# Fitting a nanobody to a phosphopantetheine binding protein

The surface this nanobody covers is a patch of hydrophobic side chains on helices, bordered by loops that carry acidic residues. It belongs to a phosphopantetheine binding protein from the Terrabacteria group, and the sequence here may be just one domain of it.

Target: MRDQTVVDVVFEEWRSALGAEHPAEDDDFFAAGGDSQLALQMVSRIERRLDIRFPLEVLFIEGTLGSVLNACEERVSA

Starting nanobody: EVQLVESGGGLVQPGGSLRLSCTTSTSIRVLARMGWYRQAPGKQRELVASITADGDTKYADSMKGRFTISRDNARNTVFLEMNNLTTEDTAVYYCNALRVWSRDDFDIYWGQGTQVTVSS

This is the structural model for those sequences.
């Protein structure tokens, strides 16, 4: 079961950055219109709200909302 | 300012095959990730397949087993082999590339797209 605080923050920031109404875990950041500026802004807000250091390479390699959630959950648990 | 040029699109019958090519204006080895995306009329753009500089591949679940992404570093080209095509595969296919300068500085490049039409 996912951490609800992480889910709430990540979904809100993803939705805000990309304009997605109903984000799904399989959604790809770049397919949804993401670019470098949006990625950096979204990640910065997530890092501040969750008090973590997000591995930006997750977006480069994986690119999905689910991968962002997983990475955030790992960092919050550390 | 990386330029990406797609080719190989066209009209094909259901069950047919096509090979798409995407040639880059820079050495493909400096690109961290390349990929193919597609967009059908009235639908959101979706990932089809991607490949990293290290050769790691990823496919959307619906394309698994029918499509193969590969790269030829010597020709600065990425390929998408598409087999057993159906009308649902009709879309504009876009080549995409990611160049990473640093953790906080990267660029995303898109080609103009090549039309694939699957029709009987």
């Amino acid at each position: 079961m996912r951490d609800q605080t992480v889910v709430d923050v990540v979904f809100e920031e993803w939705r805000s950055a990309l304009g997605a109404e109903h984000p799904a875990e399989d959604d790809d950041f770049f397919a949804a219109g993401g670019d470098s500026q949006l990625a950096l802004q979204m990640v910065s807000r997530i890092e501040r709200r969750l008090d973590i250091r997000f591995p930006l390479e997750v977006l480069f390699i994986e690119g999905t909302l689910g991968s962002v959630l997983n990475a955030c959950e790992e960092r919050v648990s550390a | 300012e990386v330029q990406l040029v797609e080719s190989g699109g066209g009209l094909v019958q259901p069950g047919g095959s096509l090979r798409l090519s995407c040639t880059t204006s820079t050495s493909i080895r400096v690109l961290a990730r390349m990929g193919w995306y597609r967009q059908a009329p009235g639908k959101q753009r979706e990932l089809v397949a991607s490949i990293t500089a290290d050769g790691d591949t990823k496919y959307a679940d619906s394309m698994k087993g029918r499509f193969t992404i590969s790269r030829d570093n010597a020709r600065n080209t990425v390929f998408l082999e598409m087999n057993n095509l159906t009308t649902e595969d009709t879309a504009v296919y876009y080549c995409n590339a990611l160049r990473v300068w640093s953790r906080d500085d990267f660029d995303i490049y898109w080609g103009q797209g090549t039309q694939v039409t699957v029709s009987s």

All structures and outcomes here are computed, so a design's rank reflects a prediction about its interface rather than a measurement of binding. Residues are numbered sequentially along each chain, not by an antibody scheme.

In the starting model, the nanobody's CDR3 loop lies across the target's F30 and F60, while R33 in CDR1 and Y37 in the framework meet the target's D28. Each trial mutates the best design so far, called the working design, and is compared with it.

## Trial 1: I108F

I108F, in CDR3, ranks lower. The isoleucine rests against the target's F30 and D35. A rigid aromatic ring may be too bulky there, though the mutant has no reliable docked structure to confirm it.

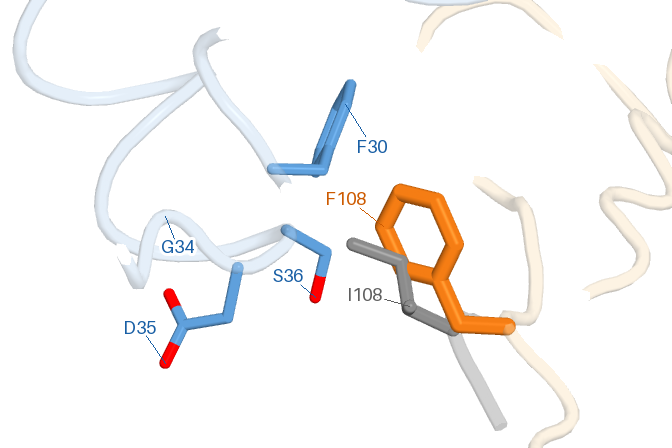
I108F beside target F30, G34, D35 and S36, with the old side chain gray, the new one orange and target residues blue. Only one of the repeated predictions is pictured each time, with dashes for its possible hydrogen bonds; a bond that most other predictions lack is treated as absent in the text.

## Trial 2: R33K/R103E

With R33K in CDR1 and R103E in CDR3, the design ranks about the same, and neither mutation is kept. Lysine 33 trades arginine's salt bridge with target D28 for a hydrogen bond to the backbone of target F60.

The binder's R103 has a salt bridge with target E47 and a hydrogen bond to the backbone of F54, but also sits near the target's positive R53. Glutamate gives up both the bonds and the repulsion, only grazing target R53 and L56. Gains and losses may cancel.

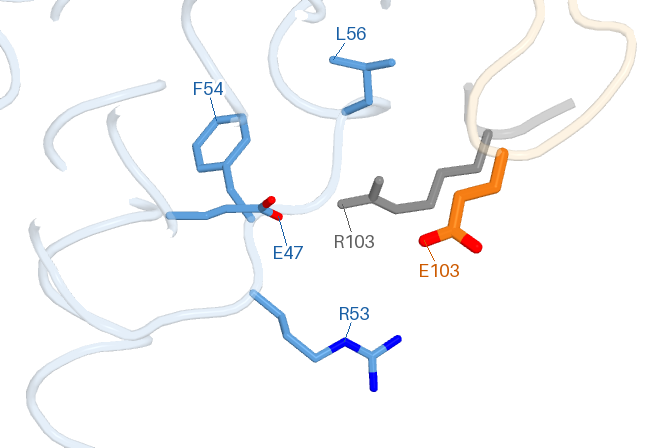
R103E with target E47, R53, F54 and L56.

## Trial 3: V100F/I108L

The CDR3 pair V100F/I108L ranks lower. Originally V100 touches target F60, and I108 touches target F30 and D35. Both replacements are still hydrophobic, yet the nanobody can no longer be placed with confidence. Shape is a plausible cause, but this trial cannot separate the mutations.

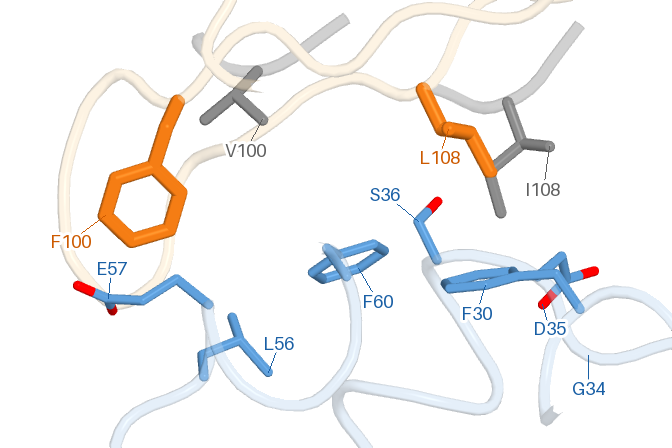
V100F and I108L among target residues including F30, D35, L56 and F60.

## Trial 4: R33Y/F106P

Combining R33Y with F106P in CDR3 ranks far lower and leaves the binding geometry uncertain. Tyrosine lacks the charge that pairs R33 with target D28. Proline restricts the backbone and removes a ring that nestles among target S36, A39, L40, L56 and F60. Either loss could be costly.

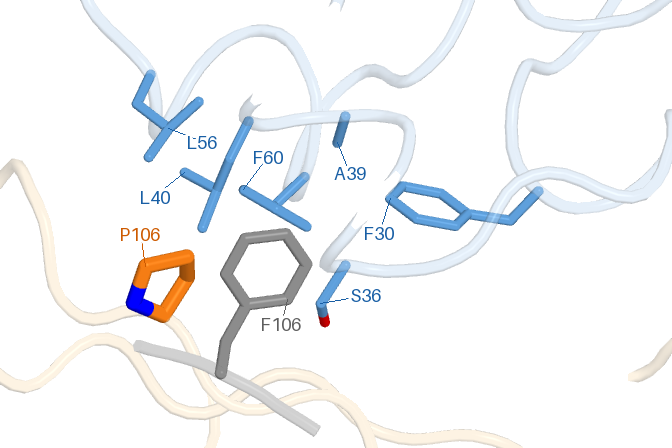
F106P with target F30, S36, A39, L40, L56 and F60.

## Trial 5: V100A/F106L

V100A/F106L ranks lower. Both original side chains contact target F60, and both replacements are smaller. Together they may leave the hydrophobic patch underfilled, although no dependable model of the new contacts emerges.

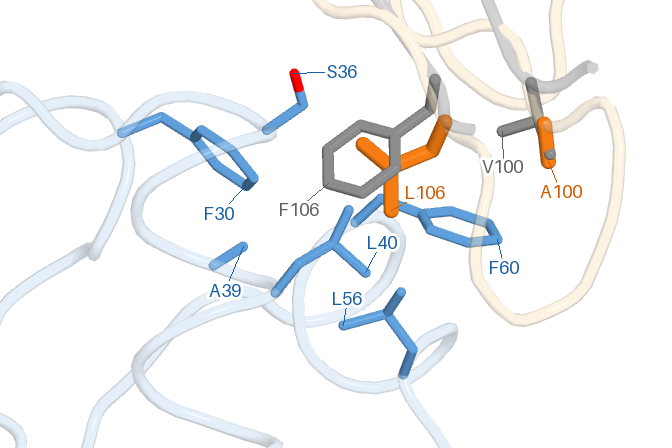
V100A and F106L near target residues including A39, L56 and F60.

## Trial 6: R103M/I108L

R103M/I108L leaves the rank essentially unchanged and is not carried forward. Methionine loses arginine's bonds to target E47 and F54 and merely brushes L40 and L56. Leucine 108 keeps target F30 but loses D35, while the binder's L98 gains contact with F30. As in trial 2, the salt bridge at position 103 looks dispensable.

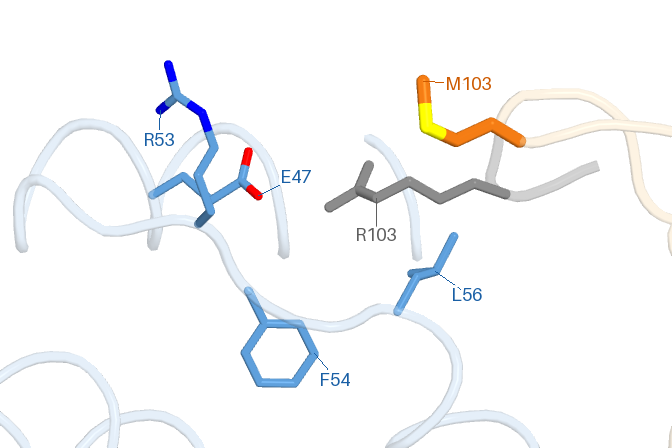
R103M with target E47, R53, F54 and L56.

## Trial 7: L98G/F106Y

The design carrying L98G/F106Y, both in CDR3, ranks far lower. Glycine removes a side chain that leans on target F60 and makes the loop more flexible. Tyrosine adds a hydroxyl where F106 meets a largely nonpolar surface. With no trustworthy placement for the mutant, either explanation remains possible.

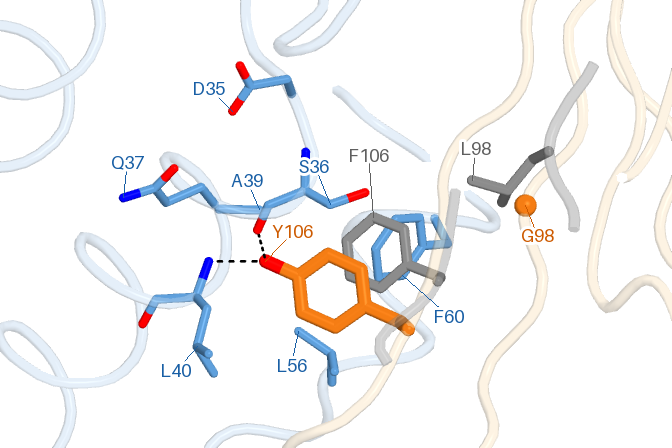
L98G and F106Y near target residues including S36, A39, L40, L56 and F60.

## Trial 8: R33N

On its own, R33N ranks far lower. Asparagine is short and neutral, so it cannot reproduce the salt bridge to target D28, and the predicted complex becomes unreliable. Since lysine is tolerated alongside R103E, this position probably needs a long, positive side chain.

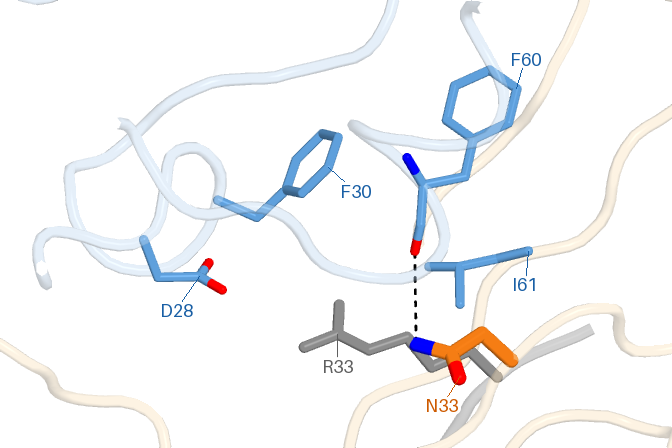
R33N with target D28, F30, F60 and I61.

## Trial 9: L98I

L98I ranks higher and replaces the starting nanobody as the working design. Leucine contacts target F60, whereas isoleucine reaches both F30 and F60. The two side chains are the same size, so branching closer to the backbone seems to suit these rings better.

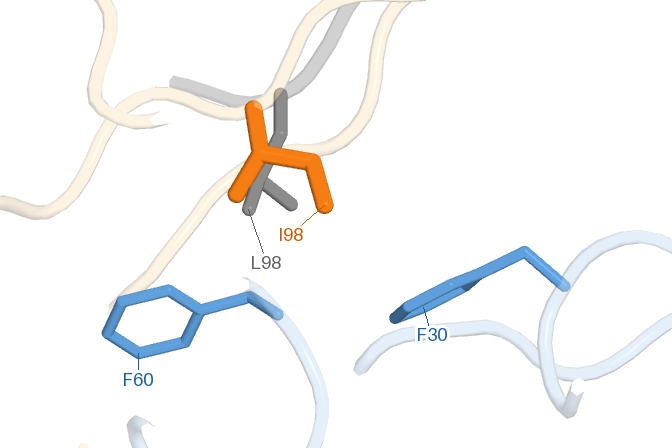
L98I with target F30 and F60.

## Trial 10: R103E/I108L

Adding R103E/I108L gives a design that ranks far higher, and both mutations stay. Glutamate drops arginine's bonds to target E47 and F54 and only skims L56. Leucine 108 touches target F30 and D35, as isoleucine does. Nearby, the binder's F106 gains a backbone hydrogen bond to target S36.

That bond hints at a better-seated loop, but the contacts hardly explain so large a gain. Each mutation has appeared in other pairs without raising the rank, so the benefit may depend on their combination or on I98.

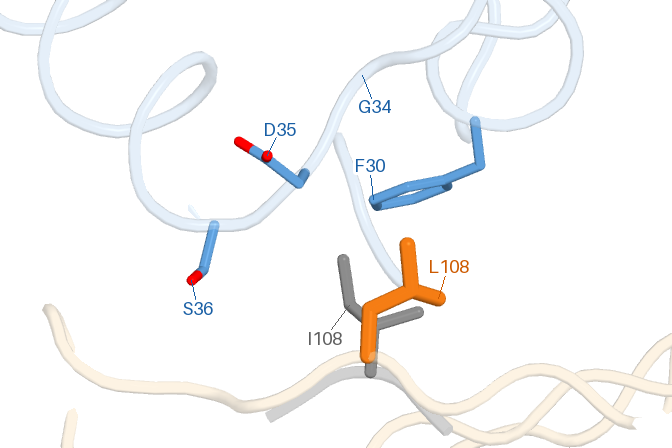
I108L with target F30, G34, D35 and S36.

## Trial 11: D104Y

D104Y, in CDR3, ranks about level with the working design, which keeps its aspartate. D104 makes only glancing contact with target L40 and L56, while tyrosine forms a hydrogen bond to target R53. The extra bond brings no clear predicted benefit.

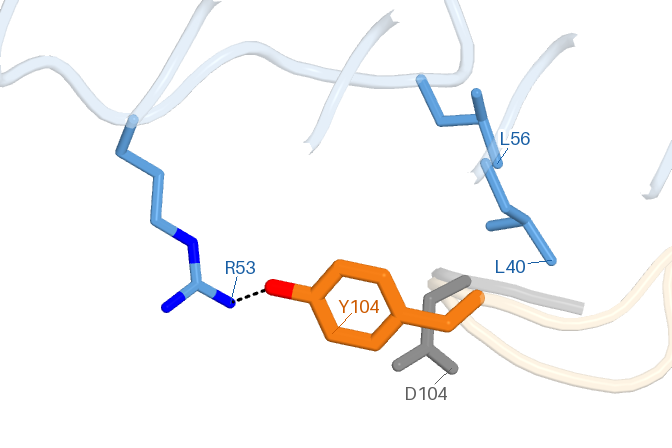
D104Y with target L40, R53 and L56.

## Trial 12: V100L/E103D

Together, V100L and E103D rank lower. Position 100 still lies against target F60, and position 103 still scarcely reaches target L56. The contacts do not explain the drop or show which mutation causes it.

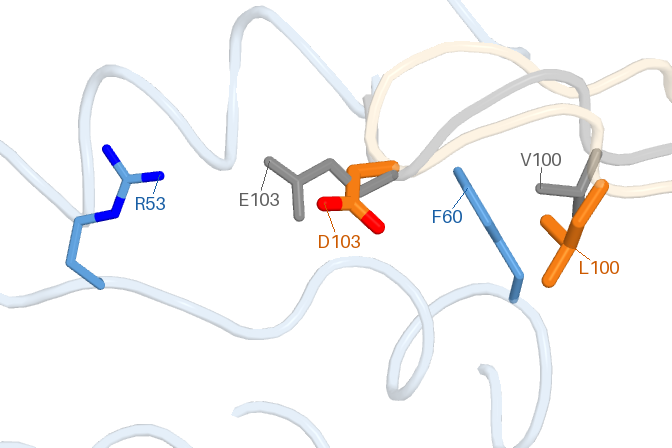
V100L and E103D with target R53 and F60.

## Trial 13: V100F

V100F alone ranks far lower. Phenylalanine contacts target F60 just as valine does. Aromatic rings often pair well, but here the added bulk finds no new partner and may crowd the loop.

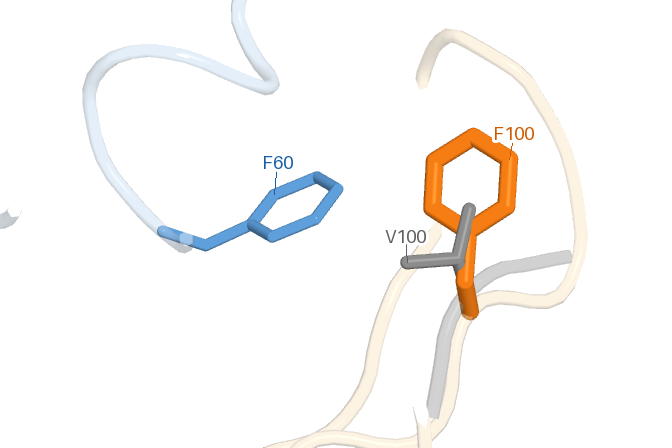
V100F beside target F60.

## Trial 14: V100L

The single mutation V100L ranks lower. Contact with target F60 persists, and the binder's E103 even gains a salt bridge with target R53. Leucine could therefore account for the drop in trial 12, and it again suggests that position 100 has little room beyond valine.

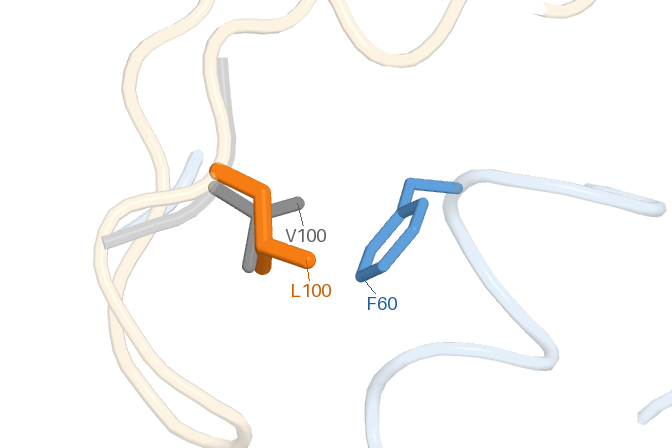
V100L beside target F60.

## Trial 15: K58H/V100A

Pairing K58H in CDR2 with V100A ranks higher, and both join the working design. Histidine loses lysine's salt bridge with target E62 and finds no lasting partner, while alanine still touches target F60.

Elsewhere, the binder's E103 now lies against target P55 and forms a backbone-to-backbone hydrogen bond with L56. The binder's R33 shifts its hydrogen bond from the backbone of target F60 to that of I61, and F106 loses its bond to target S36. A smaller residue at 100 may let CDR3 settle closer, but the credit cannot be divided between the mutations, and alanine ranks lower when paired with F106L in trial 5.

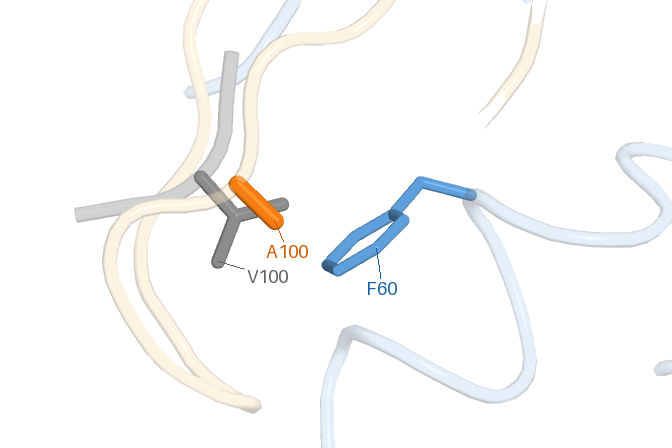
V100A beside target F60.

## Trial 16: D104Y

Made in the current working design, D104Y ranks far lower and is discarded. Tyrosine again bonds to target R53, but this time it replaces an aspartate that hydrogen-bonds to the backbone of target L56. The binder's E103 also loses its backbone bond to L56, R33 slips from target I61 back to F60, and H58 picks up contact with target E62.

The contrast with trial 11 suggests that D104 has come to anchor the loop. A mutation's cost can change as its neighbours do.

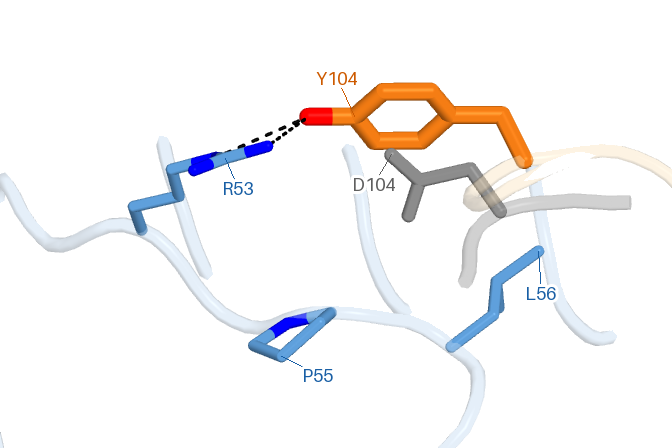
D104Y with target R53, P55 and L56.

## The resulting design: K58H/L98I/V100A/R103E/I108L

The best design is the one from trial 15. It ranks far higher than the starting nanobody, and its interface is predicted with confidence.

Final nanobody: EVQLVESGGGLVQPGGSLRLSCTTSTSIRVLARMGWYRQAPGKQRELVASITADGDTHYADSMKGRFTISRDNARNTVFLEMNNLTTEDTAVYYCNAIRAWSEDDFDLYWGQGTQVTVSS

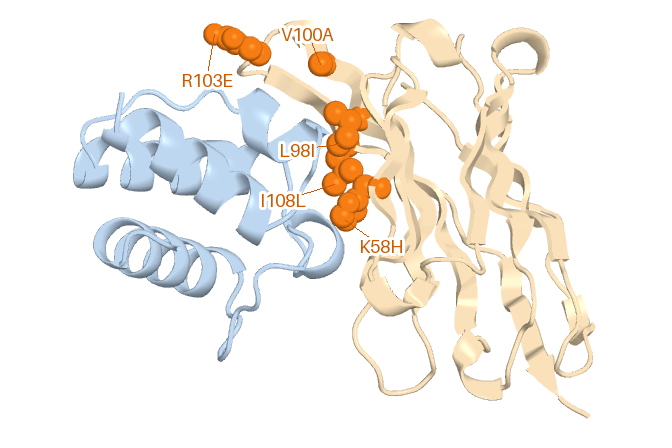
The whole final complex, with the target pale blue, the binder pale orange and the side chains that differ from the start shown as orange spheres.

## What this target wants from a binder

The predictions favor closely fitted hydrophobic side chains over the target's F30 and F60. The binder's I98 and F106 each touch both rings, with F106 also reaching target S36, A39 and L56. The binder's L108 and W110 add cover on F30, and a small residue at 100, alanine in the best design, sits against F60.

At the acidic border, they favor a long, positive residue at binder position 33, where arginine pairs with target D28. The framework's Y37, R45 and L47 supply further contacts around target D28 and A31, though no trial tests them. Along target P55 to E57, the best design uses E103 and D104 to make hydrogen bonds with the target's backbone, and it does without the earlier salt bridges to target E47 and E62.

The predictions argue against leucine or phenylalanine at binder position 100, phenylalanine at 108, asparagine at 33, and tyrosine at 104 once the aspartate engages the target's backbone. Every design that replaces F106 also ranks lower, always alongside another mutation, so keeping that ring is the cautious choice.